The target was a DUF6455 domain-containing protein from Roseivivax.

Target sequence: MRPQPLGDPRRHLMRVRRMAKAIGADPAAARNSGVIEHAEWAEIVTRCRSCGAPERCDDWLDAHEESPDAMPGCLNARILEKLKP

Starting antibody Fv, numbered sequentially along each chain: VH: EVQLQESGPSLVKPSQTLSLTCSVTGDSITNNFWSWIRKFPGNKLEYMGYISRRGNTQYHPSLKSRISITRDTSKNQYYLQLNSVTTEDTATYYCASLTKIVWGAGTTVTVSS VL: DIVLTQSPATLSVTPGDSVSLSCRASQSIFDSLHWYQQKSHESPRLLIKYADLLLSGIPSRFSGSGSGTDFTLSINSVETEDFGMYFCQQSNETPRTFGGGTKLEIK

Backbone model:
Amino acid sequence: MRPQPLGDPRRHLMRVRRMAKAIGADPAAARNSGVIEHAEWAEIVTRCRSCGAPERCDDWLDAHEESPDAMPGCLNARILEKLKP
Amino acid sequence: EVQLQESGPSLVKPSQTLSLTCSVTGDSITNNFWSWIRKFPGNKLEYMGYISRRGNTQYHPSLKSRISITRDTSKNQYYLQLNSVTTEDTATYYCASLTKIVWGAGTTVTVSS
Amino acid sequence: DIVLTQSPATLSVTPGDSVSLSCRASQSIFDSLHWYQQKSHESPRLLIKYADLLLSGIPSRFSGSGSGTDFTLSINSVETEDFGMYFCQQSNETPRTFGGGTKLEIK
């Protein structure tokens, strides 16, 4: 079993932000209100960096400026659902 | 609080167009994804489609040729039009918010001569 | 279309019993499986999103589990207000589809 390097932190941060925007989640508001802490936000980004389908995610995000749900198989779907206002 | 109410005819003749209105209070129609779902006799549910925050639509493929979902932001309403109905379109029709998880009470439509 | 098969079709129990309702998908839907309750003469009510995310305001006796093709809704110690229909629904691909439902009824 070979190690799987984490994806680029800047690209995955942007993927998380785009996914949140598309589904109407607001991570900044959630952090400001205490719904999630800074450490939880870092976990969301790190989880996205472990995703095995970043190119499929980019394609999906390009096709979905808005969506009622996160991309199927998105590792952050459940936590982003909690971040909807 | 967000509330949704369906309105429209309870009886439609075959081959006609079924037209329903969903009136939304407590939120702006542009803030959410708004859907139509129907429940057939025998408790089968079918997701018909939605209109997005920006006004874009997605429809069930089997209905695509005869369904239209539209909205009027000044009235805070969205609409279902289903063309060329048959008796198999007899169902209870619900409007529902996808992201705030609120449903209307439903309206029963019978398609009969 | 993704077919969701719910079993059993009817489940007769006494209040206080614990139950599990099954939903099986015709292909993998990851965790994009959601559970609704519909009581007589009421609108459907969303209980659980993404297989196991219990929504705010839903009693903690409800829980969900599963991923891929096999999913379970569990009710620990059924209460009288829990009787009614339970539907699963997938959002993995268009069209979104519902299962045929499980009727939870008093024995």

All structures and binding effects here were computed and would need confirming by experiment.

## Step 1

Predicted binding improved after VH Arg54Lys/Gln58Ile and VL Ser32His/Asp52Ser, and this became the parent sequence. VH Lys54 kept arginine's salt bridge to target Glu65 and backbone hydrogen bond to Glu66, while position 58 stayed off the interface. VL His32 packed on target Pro72, which serine had only grazed, and VL Ser52 replaced a salt bridge to target Arg78 with a hydrogen bond. VL Tyr50 also gained a hydrogen bond to target Asp69. Closer packing may have helped, though no substitution was tested alone.

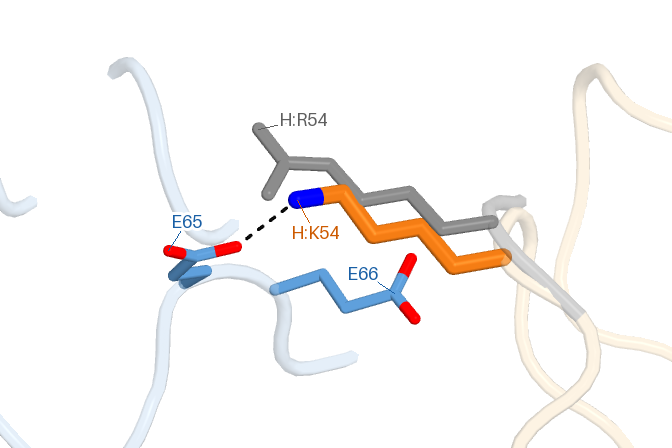
VH Arg54Lys beside target Glu65 and Glu66, with the old side chain gray, the new one orange and target residues blue. Only one of the repeated predictions is pictured each time, with dashes for its possible hydrogen bonds; the text follows the consensus of the predictions, so the two can differ.

## Step 2

VH Phe33Val/Tyr50Leu with VL Tyr50Phe/Arg96Met was a clear loser, with far weaker predicted binding and no reliable pose. The two VH rings had packed against target Pro68, while VL Tyr50 and Arg96 had made polar bonds to target Asp69. Removing the rings, hydroxyl and charge probably undermined the hold on this loop.

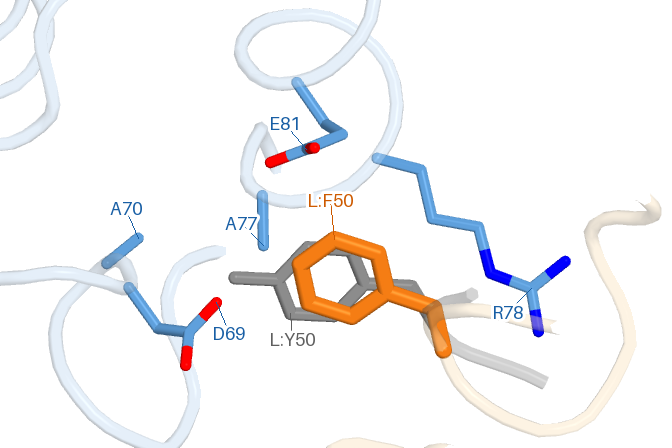
VL Tyr50Phe with target Asp69, Ala70, Ala77, Arg78 and Glu81.

## Step 3

With VH Tyr50Trp and VL Asp31Ser/Tyr50Glu/Leu53Ile, predicted affinity fell sharply. VH Trp50 still covered target Pro68, but VL Ser31 gave up the salt bridge to target Arg78, and VL Ile53 lost contact with target Glu81. VL Glu50 lost tyrosine's hydrogen bonds to target Asp69 and Ala70 and put a negative charge beside Glu81, a likely source of repulsion.

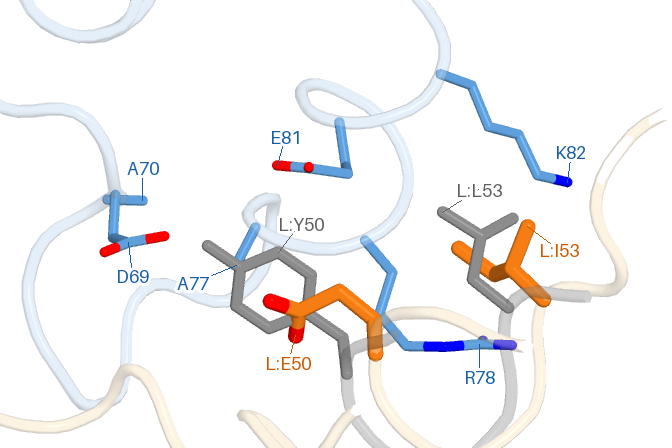
VL Tyr50Glu/Leu53Ile with target Asp69, Arg78, Glu81 and Lys82.

## Step 4

VH Lys100Arg with VL Tyr50Lys/Ser52Asp hurt modelled binding badly, leaving no dependable pose. VH Lys100 had touched the target's terminal Pro85, and VL Ser52 had bonded to target Arg78. Lysine at VL 50 might suit the nearby acids, but probably could not replace a ring lying against target Ala77, Arg78 and Glu81.

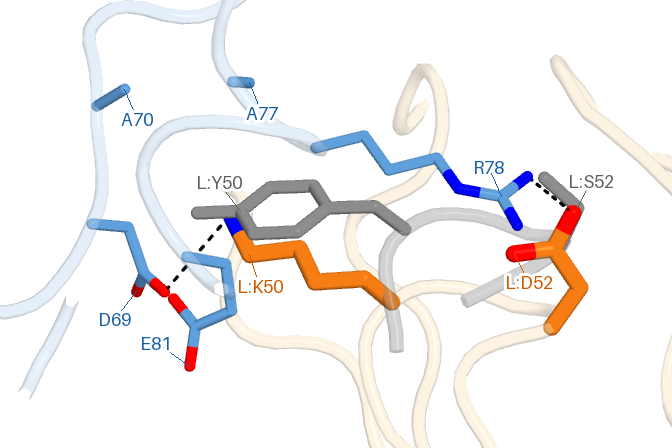
VL Tyr50Lys/Ser52Asp with target Asp69, Arg78 and Glu81.

## Step 5

With VL Phe30Tyr/Asp31Val/Asn92Ala, the modelled complex seemed more tightly bound, and all three were carried forward. VL Tyr30 still packed on target Pro72 and Gly73, and VL Ala92 on Pro72. VL Val31 traded the salt bridge to target Arg78 for packing, which can suit arginine's long hydrocarbon stem. VL Ser91 gained a hydrogen bond to target Asp69. The Arg78 salt bridge thus appeared dispensable.

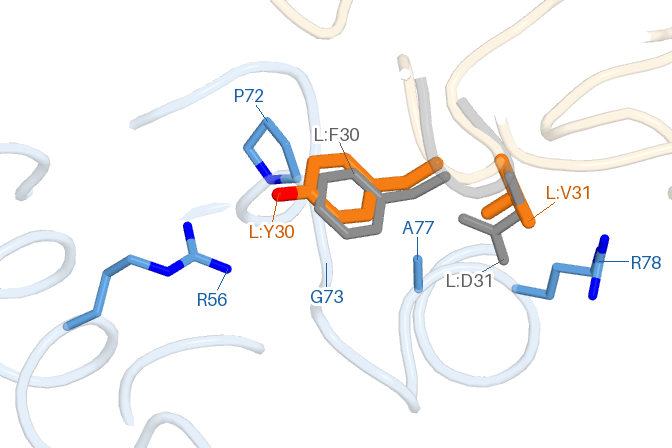
VL Phe30Tyr/Asp31Val with target Pro72, Gly73 and Arg78.

## Step 6

VH Arg53Pro/Asn56Lys with VL Leu54Arg was roughly affinity-neutral in the prediction and was not kept. VH Pro53 merely packed on target Glu66, where arginine had made a salt bridge and hydrogen bonds to Glu66 and Ala22. VH 56 only brushed Glu66 before and after, and VL 54 made no stable contact. The arginine's bonds apparently added little.

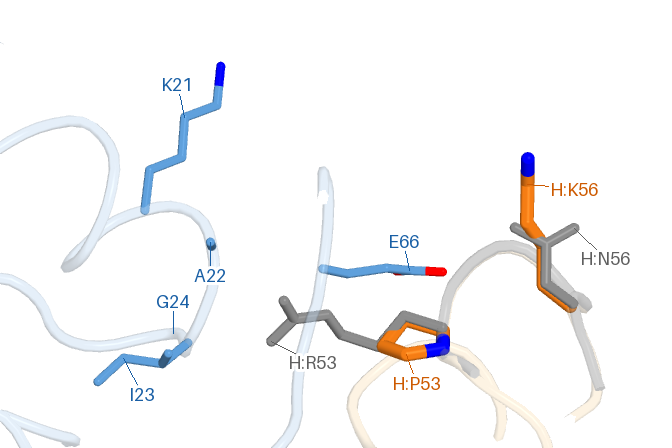
VH Arg53Pro/Asn56Lys with target Ala22 and Glu66.

## Step 7

Predicted binding dropped steeply after VH Arg53Asn and VL Tyr30His/Leu53Val/Ser91Leu, and no convincing pose emerged. Since VH Arg53 had been replaceable, the VL changes looked more suspect. They shrank the side chains against target Pro72 and Gly73 (VL 30) and Glu81 and Lys82 (VL 53), and removed the hydroxyl bonded to target Asp69 (VL 91).

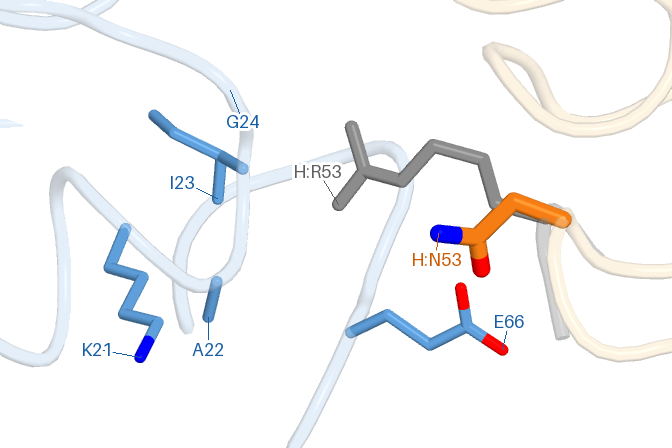
VH Arg53Asn, laid onto the parent's pose, with target Ala22 and Glu66.

## Step 8

VH Trp34Leu/Arg53Pro/Thr57Leu was a winner for predicted binding and became the parent sequence. VH Pro53 gave up arginine's bonds and only grazed target Glu66, while positions 34 and 57 had no lasting target contact before or after. The contacts did not explain the gain, though an effect on VH loop shape was possible.

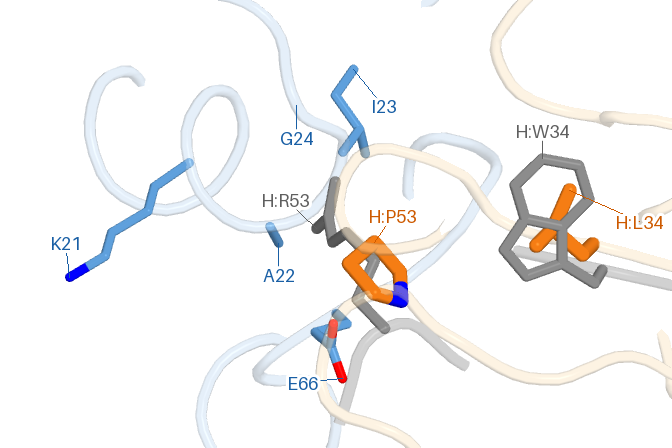
VH Trp34Leu/Arg53Pro with target Ala22 and Glu66.

## Step 9

When the binder carried VL Val31Glu/Ser52Asp/Ala92Phe, its computed affinity fell a long way. VL Asp52 formed a salt bridge to target Arg78, but VL Glu31 hardly reached that residue. VL Phe92 packed on target Pro72, while VL Tyr30 and His32 lost their contact with it, and His32 also lost a hydrogen bond to the target Ala70 backbone. The large ring may have crowded its neighbors out.

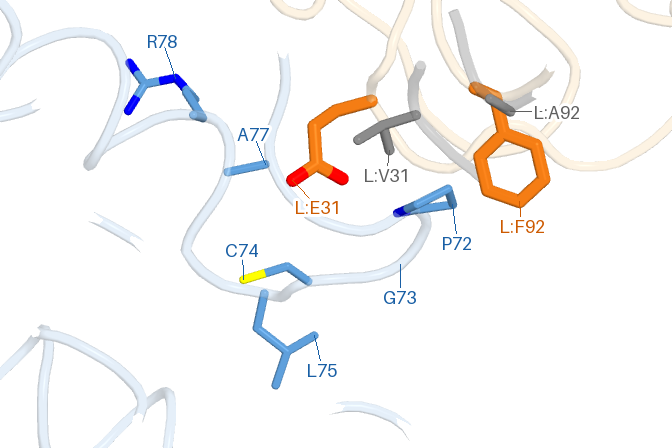
VL Val31Glu/Ala92Phe with target Pro72, Gly73 and Arg78.

## Step 10

VH Lys54Arg/Asn56Lys with VL His32Asn neither helped nor hurt predicted binding appreciably, so the parent sequence stayed. VH Arg54 matched lysine's contacts with target Glu65 and Glu66. VH Lys56 lost a hydrogen bond to Glu66, and VL Asn32 lost one to target Ala70 while still packing on Pro72. Neither bond seemed essential.

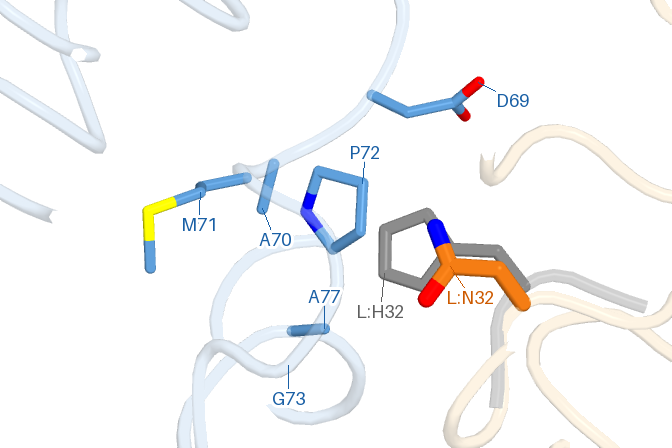
VL His32Asn with target Ala70 and Pro72.

## Step 11

With VH Lys54Tyr and VL Val31Arg/Tyr50Arg, the modelled complex seemed far more loosely bound and had no trustworthy pose. VH Tyr54 could not supply the salt bridge to target Glu65. Both new VL arginines replaced residues that had packed on target Arg78, so charge repulsion may have compounded the loss of the tyrosine ring.

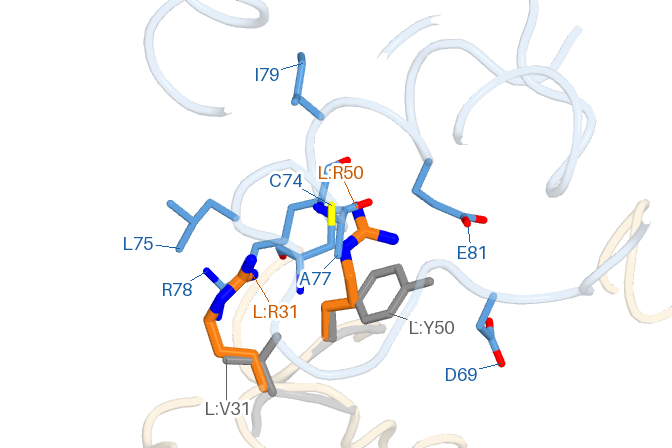
VL Val31Arg/Tyr50Arg, laid onto the parent's pose, with target Asp69, Arg78 and Glu81.

## Step 12

VH Leu98Ile with VL Ala51Val/Ser52Asp came out about affinity-neutral in the model and was not adopted. VL Asp52 made a salt bridge to target Arg78, while VL Val51 lost a marginal contact there and VH Ile98 largely withdrew from target Pro68. VL Lys49 also lost its salt bridge to target Asp69. Gains and losses may have cancelled.

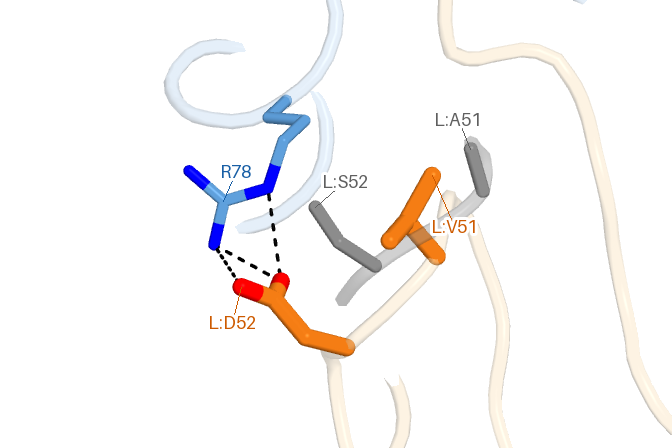
VL Ala51Val/Ser52Asp with target Arg78.

## Step 13

Predicted binding was reduced after VH Pro53Arg/Lys54Arg and VL Tyr30Phe/Ser52Asp, all returns to starting residues. VH Arg53 regained its bonds to target Ala22 and Glu66, and VL Asp52 its salt bridge to target Arg78. The other two positions kept their contacts. The contacts did not account for the decline, and extra salt bridges evidently did not guarantee a better prediction.

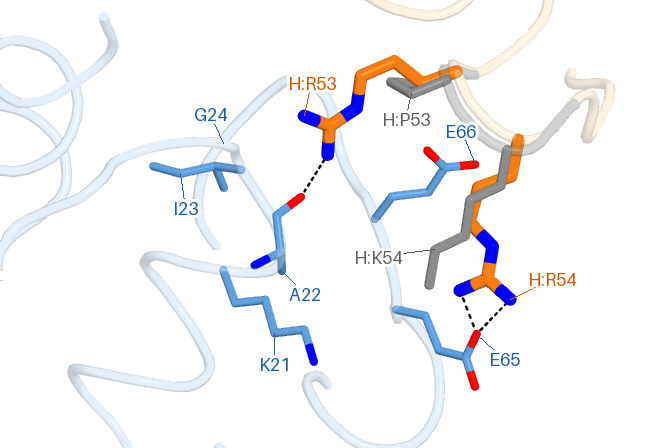
VH Pro53Arg/Lys54Arg with target Ala22, Glu65 and Glu66.

## Step 14

VH Phe33Trp with VL Tyr30Glu/Arg96Val was a loser for predicted binding by a wide margin. VH Trp33 still lay on target Glu66, Ser67 and Pro68, but VH Tyr50 and Leu98 lost Pro68, perhaps displaced by the larger ring. VL Glu30 exchanged packing on target Pro72 and Gly73 for a hydrogen bond to the Gly73 backbone. VL Val96 lost the salt bridge to target Asp69.

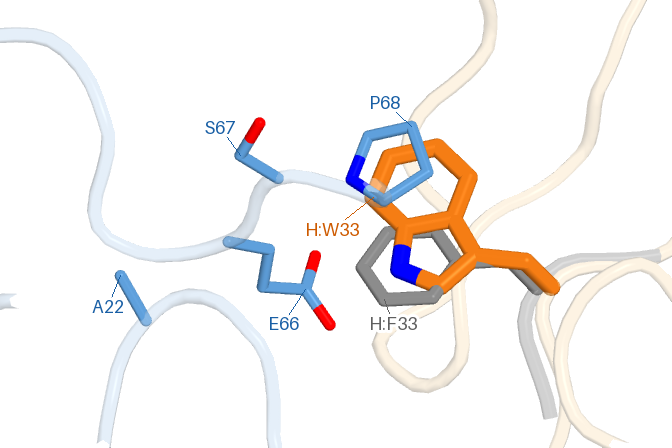
VH Phe33Trp with target Glu66, Ser67 and Pro68.

## Step 15

With VH Phe33Leu/Ser52His and VL Tyr50Leu/Leu53Ser, expected affinity fell heavily, and the binder could not be placed with confidence. VH Phe33 and Ser52 had both engaged target Glu66, and VL Tyr50 and Leu53 had covered target Arg78 and Glu81. Leucine probably could not reproduce either flat ring, and serine offered little packing surface.

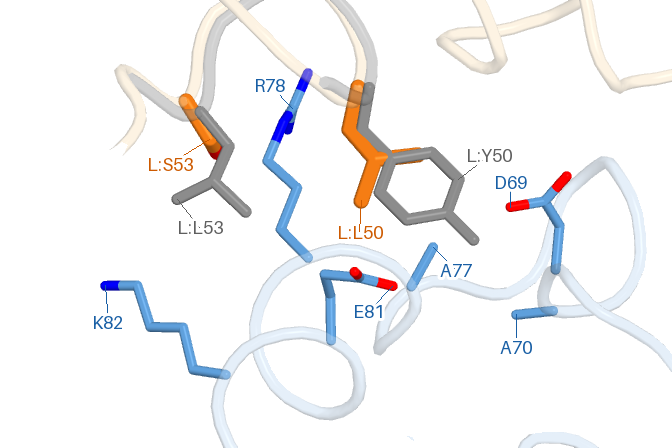
VL Tyr50Leu/Leu53Ser, laid onto the parent's pose, with target Asp69, Arg78, Glu81 and Lys82.

## Step 16

VH Phe33His/Pro53Arg with VL Lys49Arg/Ser91Asn greatly hurt computed binding. VL Arg49 kept the salt bridges to target Asp69 and Glu81, and VH Arg53 added one to target Glu66. However, VH His33 no longer packed on Glu66, and VL Asn91 and Tyr50 both lacked the parent's hydrogen bonds to Asp69. Those losses probably outweighed the added charge pair.

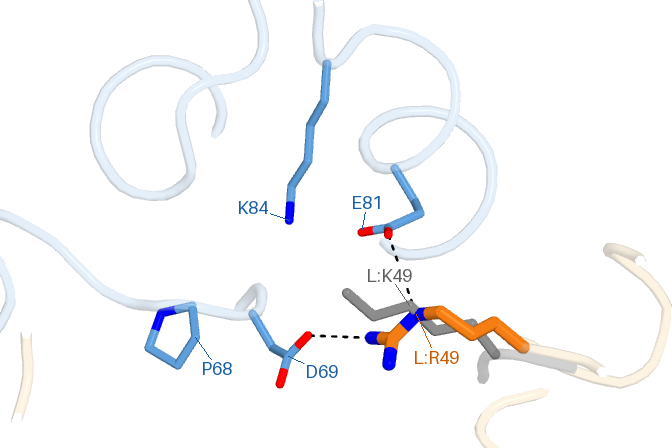
VL Lys49Arg with target Asp69, Glu81 and Lys84.

## Step 17

With VH Phe33Lys/Asn56Arg and VL Tyr50Ile/Ala92Leu, the predicted complex seemed much looser, without a credible pose. The parent's VH Asn56 had bonded to target Glu66, and its VL Ala92 had fitted against target Pro72. Losing the rings at VH 33 and VL 50, which each spanned several target residues, was the likeliest cause.

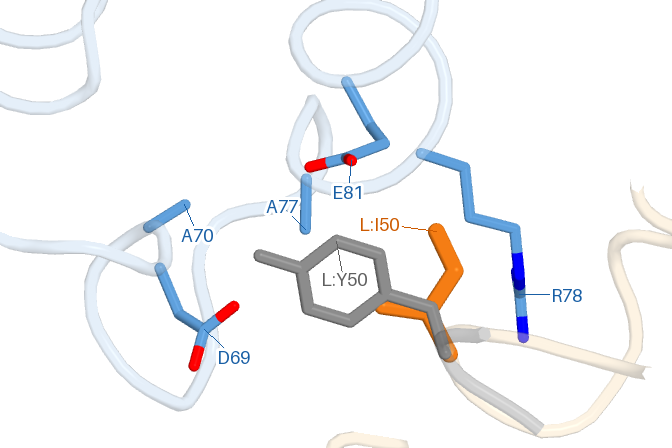
VL Tyr50Ile, laid onto the parent's pose, with target Asp69, Ala77, Arg78 and Glu81.

## Final design

The best design came from step 8 and carried the substitutions of steps 1, 5 and 8. Its predicted binding was far better than that of the start, and its interface was modelled with confidence.

Final sequence: VH: EVQLQESGPSLVKPSQTLSLTCSVTGDSITNNFLSWIRKFPGNKLEYMGYISPKGNLIYHPSLKSRISITRDTSKNQYYLQLNSVTTEDTATYYCASLTKIVWGAGTTVTVSS VL: DIVLTQSPATLSVTPGDSVSLSCRASQSIYVHLHWYQQKSHESPRLLIKYASLLLSGIPSRFSGSGSGTDFTLSINSVETEDFGMYFCQQSAETPRTFGGGTKLEIK

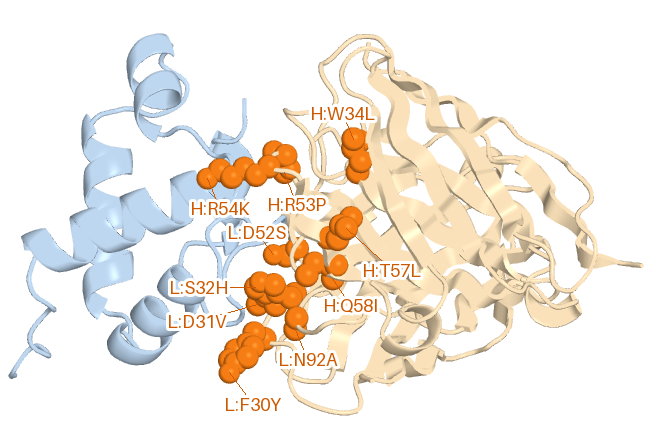
The final complex, with the target pale blue, the binder pale orange and side chains that differ from the start as orange spheres.

## What the target wanted

The predictions favored aromatic packing along the target loop from Glu65 to Gly73 and the helix bearing Arg78 and Glu81. VL Tyr50 spanned both, and VH Phe33 covered target Glu66 to Pro68, joined at Pro68 by VH Tyr50 and Leu98. Every variant replacing one of these three rings fared far worse, although always alongside other substitutions.

Favored polar partners were VL Tyr50, Ser91 and Arg96 for target Asp69, a basic VL 49 for Asp69 and Glu81, and lysine or arginine at VH 54 for target Glu65. Target Pro72 suited a ring at VL 30, histidine or asparagine at VL 32 and a small residue at VL 92. Uncharged VL Val31, Ser52 and Leu53 served well around target Arg78, and VH 53 did not need a charge.

The predictions argued against charge at VL 50, bulk at VL 91 or 92, and giving up close packing to add salt bridges.